# Fitting a Nanobody to a DUF3168 Domain-Containing Protein

How do you grip a surface that is both oily and acidic? Our target, a DUF3168 domain-containing protein, sets hydrophobic side chains right beside carboxylates, so a binder must cover the former without stranding the latter away from water. Every structure and binding outcome we discuss is computed, and none is measured.

Here is the target: MTDLIKYVDKFLKDIFEPYEADVYYQEADKEVIKLPYVVYDSQSDAISRVREDFVFTVHIWGHEADILIRDEASQKIKDYIKDGTLKTQCVPMTIAVDFIGRSDVPVEDQQIRVKEVRFRVRYYDM

And here is our starting nanobody: DVQLVESGGGVVQPGGSLRLSCVASGYTGSFAYMGWYRQAPGKEREKVAHIYSNGYTYYADSAKGRFTISRDESKNTVYLQMNSLRPEDTAAYYCRAFVLKEWKAYWGQGTLVTVSS

Computed backbone of the complex, before any changes:
Amino acid sequence: MTDLIKYVDKFLKDIFEPYEADVYYQEADKEVIKLPYVVYDSQSDAISRVREDFVFTVHIWGHEADILIRDEASQKIKDYIKDGTLKTQCVPMTIAVDFIGRSDVPVEDQQIRVKEVRFRVRYYDM
Amino acid sequence: DVQLVESGGGVVQPGGSLRLSCVASGYTGSFAYMGWYRQAPGKEREKVAHIYSNGYTYYADSAKGRFTISRDESKNTVYLQMNSLRPEDTAAYYCRAFVLKEWKAYWGQGTLVTVSS
Repeated sequence: MTDLIKYVDKFLKDIFEPYEADVYYQEADKEVIKLPYVVYDSQSDAISRVREDFVFTVHIWGHEADILIRDEASQKIKDYIKDGTLKTQCVPMTIAVDFIGRSDVPVEDQQIRVKEVRFRVRYYDM
Repeated sequence: DVQLVESGGGVVQPGGSLRLSCVASGYTGSFAYMGWYRQAPGKEREKVAHIYSNGYTYYADSAKGRFTISRDESKNTVYLQMNSLRPEDTAAYYCRAFVLKEWKAYWGQGTLVTVSS
């Protein structure tokens, strides 16, 4: 568990570094938070004795002006999942990664946009 | 490879004005944004102003009302007009451009602005 979170944390931080978006696990630091930023979390289910699935939900917070950048960030996450980049970064863990989807999350402040990206990590503890 | 070259820095008295320029070369597409950062001695680099491909502009609180960012798309050039300069504006000013299709940001080498009496 802890090692998977560390790998996903690095994966997201590397993707968001050029955008200068801070990446937070579970909740953002309200004292220093500034747009753009990313908050992600995970939920897991034991599928069998040797398999646990983790669904990661990533929320990309930014100003309306950055919508094209956030769209491209979501595409980078999808592309790196499909080309095996995250899987390779998680060696020696035995995982498979599936892209689930992306959507826009409505918020009350019209100048703020939130993009949600979801993916699954199937972890094999053998 | 993308290169960013700043110019227009110098020494001015408080209340003076300067116009910074940043010319981008080595790339023929558009940038997601171009903008200016600054770093004063002993301080962290801070964002000053950005201009986005759709024309939207961002200003840090310290720059609002005094600085104006603008762009000449035909020359891949961004400008920072700095008016009512104060000693606390003394810093190295850096141009940054974000190339969306490369998912990469580029920096210039910086131009020094000194505001002193």

Numbering runs sequentially along each chain, without an antibody scheme. At the outset, the binder's CDR3 lies against the target's helical Pro18 and Ile69, CDR2 reaches His63 and Ala65, and framework Tyr37 hydrogen-bonds to Glu20 in a target loop. Each trial modifies the working design, our best so far.

## Trial 1: Arg96His

The predicted effect of Arg96His, in CDR3, is a reduction in binding. Arginine hydrogen-bonds to the target's Pro18 backbone, and both packs against Glu20 and forms a salt bridge with it. Histidine, shorter and mostly neutral, only grazes Glu20. The binder's Arg45 and Trp107 pick up contacts with that glutamate, but Tyr37 loses its hydrogen bond. We keep arginine.

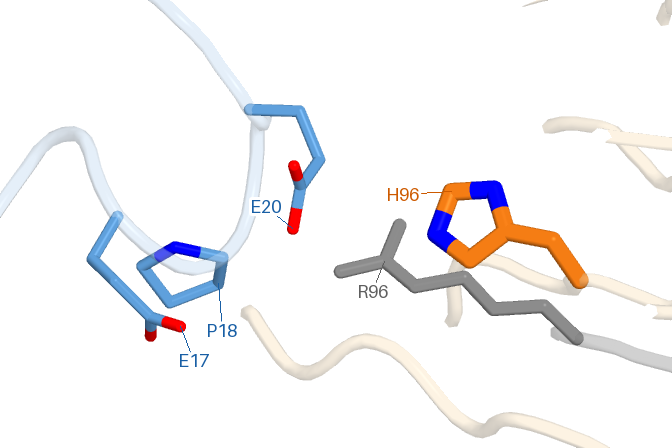
Arg96His, with the old side chain gray, the new one orange, and target Glu17, Pro18 and Glu20 blue. These views use one predicted model apiece and draw its polar contacts as dashes; a bond that most other predictions lack is treated as absent in the text.

## Trial 2: Arg96Asp and Phe98Ile

We try Arg96Asp with Phe98Ile, and modelled binding drops sharply. No reliable pose emerges. Aspartate would plausibly repel the target's Glu20, but we also replace the CDR3 ring that rests on Pro18 and Ile69, so we cannot divide the blame. We take neither forward.

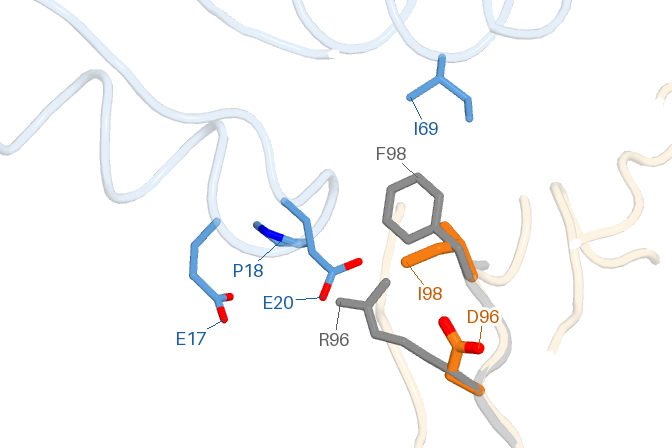
Arg96Asp and Phe98Ile overlaid on the earlier pose, near target Pro18, Glu20 and Ile69.

## Trial 3: Tyr33Trp, Tyr52Leu and Phe98Tyr

After Tyr33Trp, Tyr52Leu and Phe98Tyr, we expect a large loss in affinity. In the working design, Tyr33 of CDR1 brushes the target's Pro18, Glu20 and Ile69, while Tyr52 of CDR2 and Phe98 both lean on Ile69. Extra bulk at 33 and 98 might crowd this patch, but the variant has no dependable placement to inspect, and we discard it.

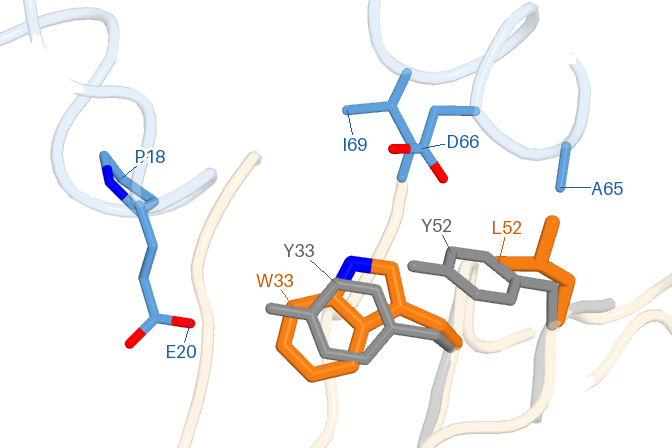
Tyr33Trp and Tyr52Leu superimposed on the earlier pose, beside target Pro18, Glu20, Asp66 and Ile69.

## Trial 4: Arg96Lys

With Arg96Lys, predicted affinity falls. Notice that lysine keeps both the hydrogen bond to the target's Pro18 backbone and the salt bridge to Glu20. What disappears is the packing against Glu20, which suggests that arginine's broad, flat guanidinium group supplies something beyond charge. Arginine stays.

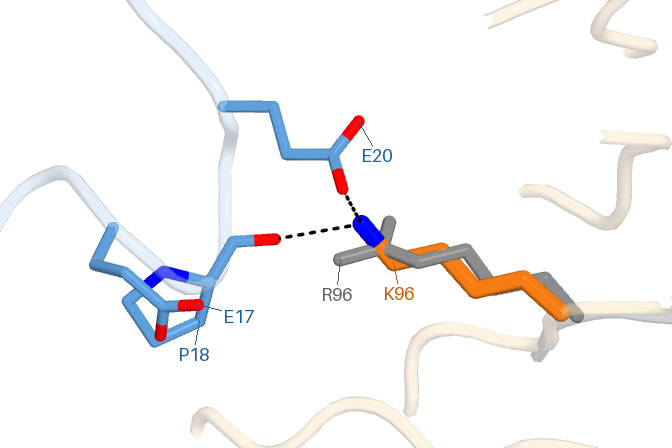
Arg96Lys beside target Glu17, Pro18 and Glu20.

## Trial 5: Asn54Thr and Phe98Leu

For the Asn54Thr and Phe98Leu variant, computed affinity rises. In CDR2, Asn54 hardly meets the target's Ala65, whereas threonine packs against it and hydrogen-bonds to its backbone. Leu98 covers Pro18 and Ile69, as phenylalanine does. Elsewhere, the binder's Tyr33 gains a hydrogen bond to Glu20, although its Lys47 comes near the target's like-charged Lys34. Either substitution could be responsible, and both enter the working design.

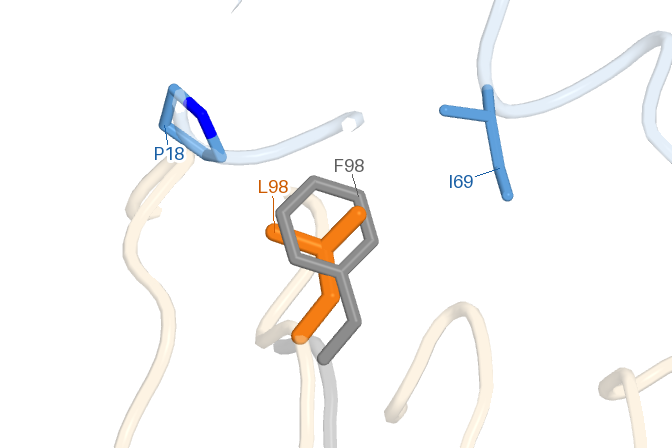
Phe98Leu against target Pro18 and Ile69.

## Trial 6: Phe31Tyr

The modelled effect of Phe31Tyr on binding is about neutral. Neither ring makes lasting contact with the target from this CDR1 position, so the added hydroxyl presumably has little to offer. The binder's Lys47 is no longer close to the target's Lys34, with no evident benefit. We retain Phe31.

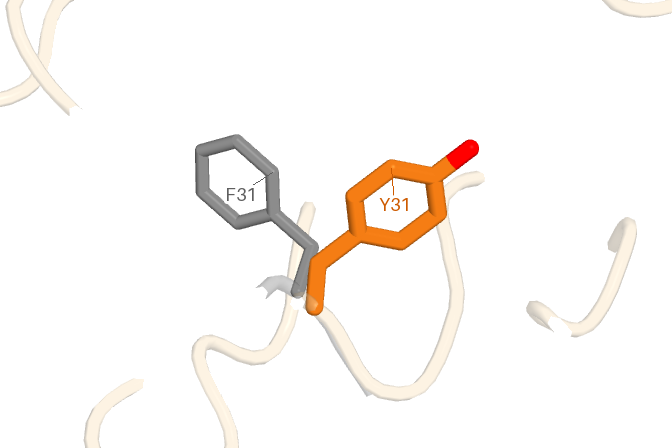
Phe31Tyr, with no target residue near enough to draw.

## Trial 7: Tyr33Arg

Next we try Tyr33Arg, and predicted binding rises. Tyrosine offers the target's Glu20 a hydrogen bond; arginine forms a salt bridge with it and hydrogen-bonds to the Tyr19 backbone. A positive charge suits this acidic neighborhood, though a flexible chain may also simply fit better than a rigid ring. Arg33 joins the working design.

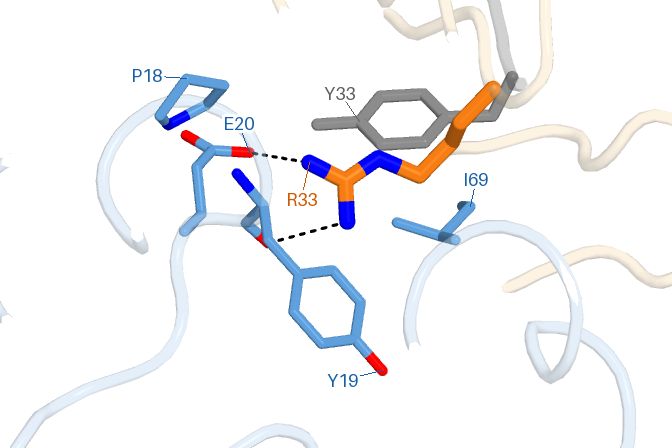
Tyr33Arg among target Pro18, Tyr19, Glu20 and Ile69.

## Trial 8: Ala32Gly, Tyr52Val and Val99Ala

After Ala32Gly, Tyr52Val and Val99Ala, the binder shows a computed gain in affinity. Each side chain shrinks. Gly32 in CDR1 largely gives up alanine's packing on the target's Ile69, and Val52 only skims Asp66 and Ile69, where tyrosine packs. Position 99 in CDR3 has no steady contact either way.

Meanwhile, the binder's Arg33 settles against the target's Tyr19, and Lys101 gains a backbone hydrogen bond with Lys76. Perhaps removing bulk lets the loops seat better. We carry all three forward without crediting any one.

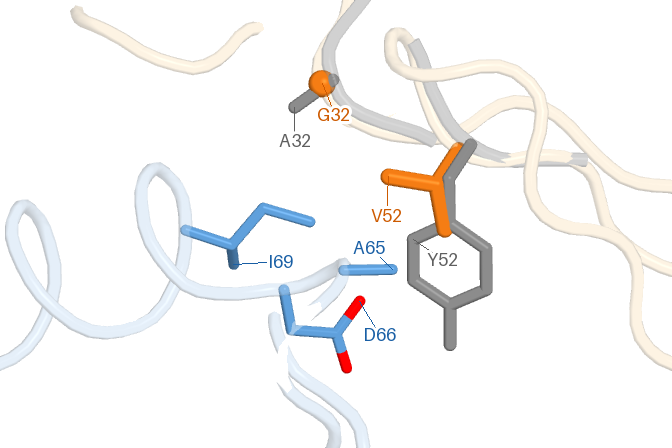
Ala32Gly and Tyr52Val near target Ala65, Asp66 and Ile69.

## Trial 9: Gly32Leu

With Gly32Leu, predicted affinity falls steeply. Leucine does pack on the target's Ile69, which glycine only grazes, but look at the neighbors. The binder's Leu100 loses Leu68 and Ile69, and Arg33 trades Tyr19 for Ile69. The larger side chain apparently wins its contact by displacing better ones, so we keep glycine.

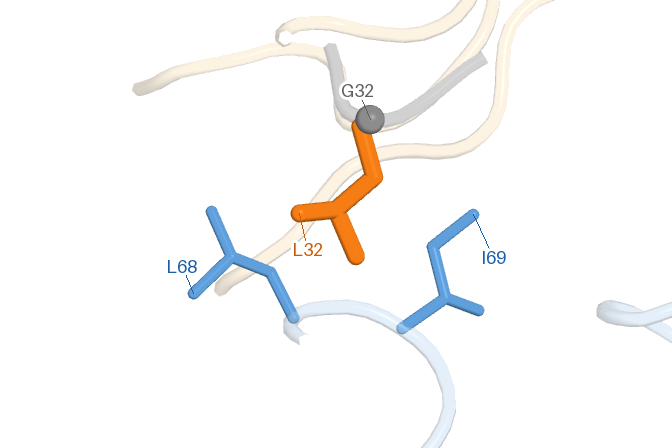
Gly32Leu next to target Leu68 and Ile69.

## Trial 10: Arg33Tyr, Val52Tyr and Leu98Phe

For the variant with Arg33Tyr, Val52Tyr and Leu98Phe, modelled affinity falls a long way. These substitutions restore the starting rings. Tyr33 hydrogen-bonds to the target's Glu20 and Pro18 backbone, but lacks arginine's Tyr19 contacts and its salt bridges to Glu20 and Asp66. Tyr52 regains Asp66 and Ile69, and Phe98, like leucine, rests on Pro18, while the binder's Trp103 loses that proline. Together the rings may be too bulky, and we leave them behind.

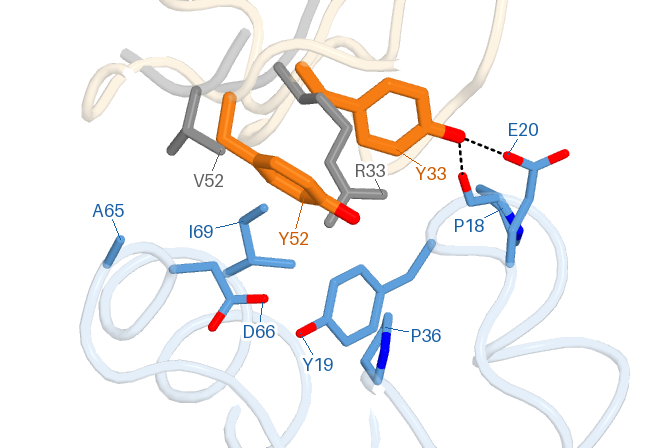
Arg33Tyr and Val52Tyr near target Pro18, Tyr19, Glu20, Asp66 and Ile69.

## Trial 11: Arg33Leu

The effect of Arg33Leu on predicted binding is roughly neutral. Leucine gives up the target's Tyr19 and the salt bridges to Glu20 and Asp66, and packs on Ile69 instead; the binder's Thr54 also regains its packing on Ala65. So charge is not essential here, and hydrophobic contact seems able to compensate. With no clear gain, we stay with arginine.

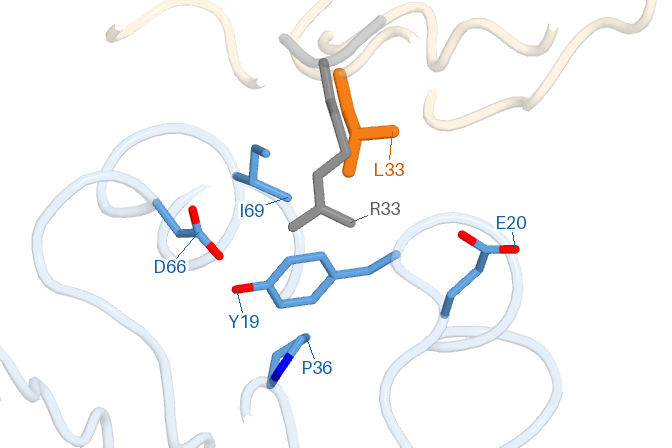
Arg33Leu amid target Tyr19, Glu20, Asp66 and Ile69.

## Trial 12: Arg33Glu, Leu98Ile and Lys101Ile

We try Arg33Glu, Leu98Ile and Lys101Ile, and computed binding drops heavily. The complex has no convincing pose. Glutamate would face the target's acidic Glu20 and Asp66, Ile101 cannot make lysine's salt bridge to Glu72, and Ile98 changes the shape presented to Pro18. Any of these could contribute, and we keep none.

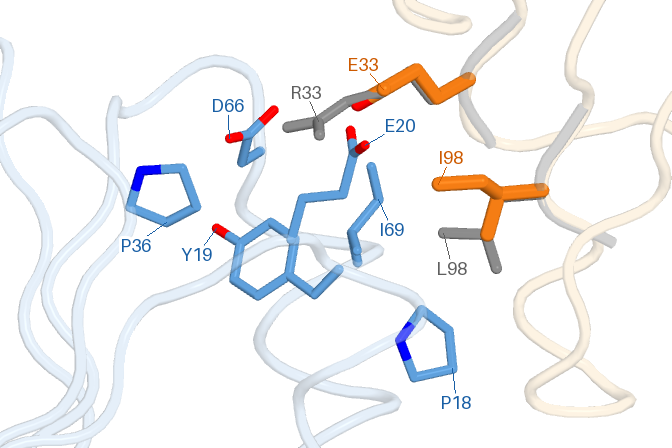
Arg33Glu and Leu98Ile laid over the earlier pose, near target Pro18, Glu20 and Asp66.

## Trial 13: Gly32Glu, Leu100Glu and Lys101Arg

After Gly32Glu, Leu100Glu and Lys101Arg, the expected loss in affinity is large. The variant cannot be placed with confidence. Leu100 normally lies on the target's Leu68, Ile69 and Glu72, and Gly32 sits by Ile69, so we probably force carboxylates onto an oily patch edged with acid. Arg101 conserves lysine's charge, but its own effect is hidden. The working design stands.

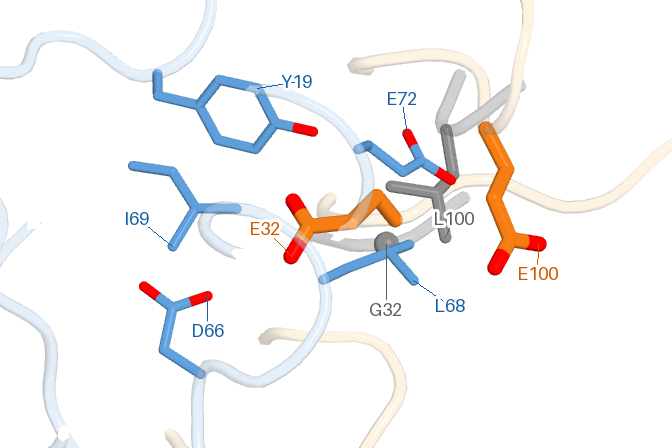
Gly32Glu and Leu100Glu by target Asp66, Leu68, Ile69 and Glu72.

## Trial 14: Arg96Ile

With Arg96Ile alone, modelled affinity plummets. No trustworthy pose remains. Isoleucine's side chain can neither hydrogen-bond to the target's Pro18 backbone nor pair with Glu20, which likely explains the loss. Again we keep arginine.

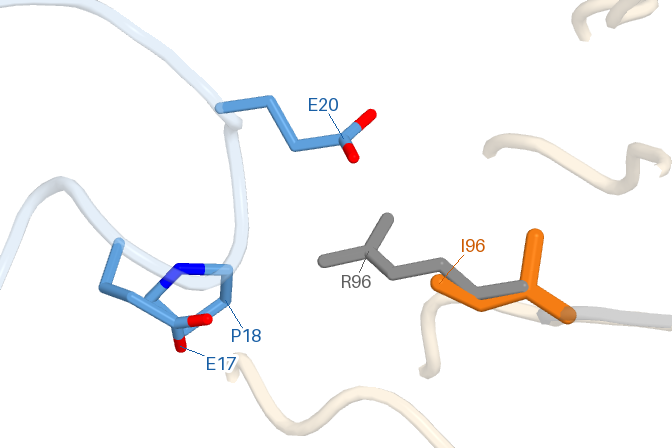
Arg96Ile overlaid on the earlier pose, beside target Glu17, Pro18 and Glu20.

## Trial 15: Arg33Lys and Leu98Gln

For the Arg33Lys and Leu98Gln variant, predicted affinity falls markedly. Its position on the target is uncertain. Lysine preserves the charge near the target's Glu20 and Asp66, while glutamine puts a polar amide where leucine covers Pro18. We may suspect the glutamine, but neither is tested alone, and neither is kept.

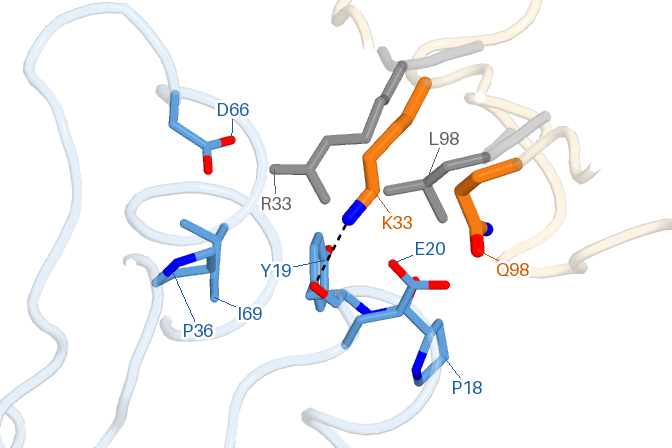
Arg33Lys and Leu98Gln near target Pro18, Tyr19, Glu20 and Asp66.

## What this target wants

Our best design comes from trial 8 and carries Ala32Gly, Tyr33Arg, Tyr52Val, Asn54Thr, Phe98Leu and Val99Ala. It is predicted to bind far better than the start, with a confidently modelled interface.

Here is its sequence: DVQLVESGGGVVQPGGSLRLSCVASGYTGSFGRMGWYRQAPGKEREKVAHIVSTGYTYYADSAKGRFTISRDESKNTVYLQMNSLRPEDTAAYYCRALALKEWKAYWGQGTLVTVSS

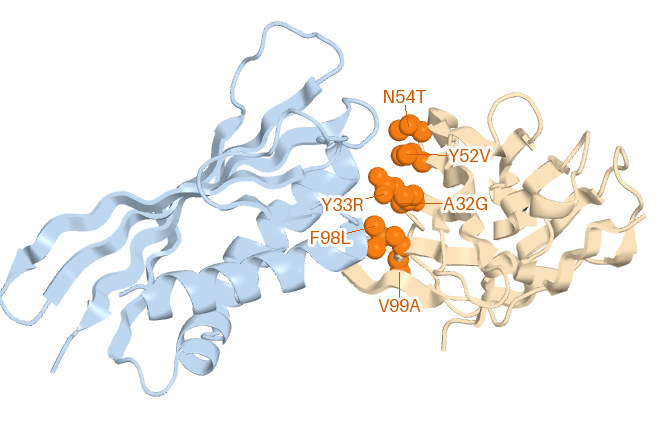
The final complex, with the target pale blue, the binder pale orange, and side chains that differ from the start as orange spheres.

The predictions favor surrounding the target's Glu20 with polar partners. Arginine at binder position 96 has the clearest support, since histidine, lysine and isoleucine all do worse. Tyr37, Lys47 and Arg33 join it, although leucine serves about as well at 33.

Over the helices, the models favor hydrophobic cover: binder Leu98 on Pro18, Leu100 on Leu68 and Ile69, and Trp103 spanning Pro18, Tyr19, Ile69 and Ala73 while hydrogen-bonding to the Ile15 backbone. At the edges, the binder's Lys101 pairs with Glu72, and Tyr56 rests on His63 and Ala65. Trp103 and Tyr56 are never varied, so their case rests on contacts alone.

Finally, the predictions favor keeping binder position 32 small and, less certainly, 52 as well. They argue against crowding Ile69 and, on the evidence of combined substitutions, against bringing acidic side chains to this already acidic site.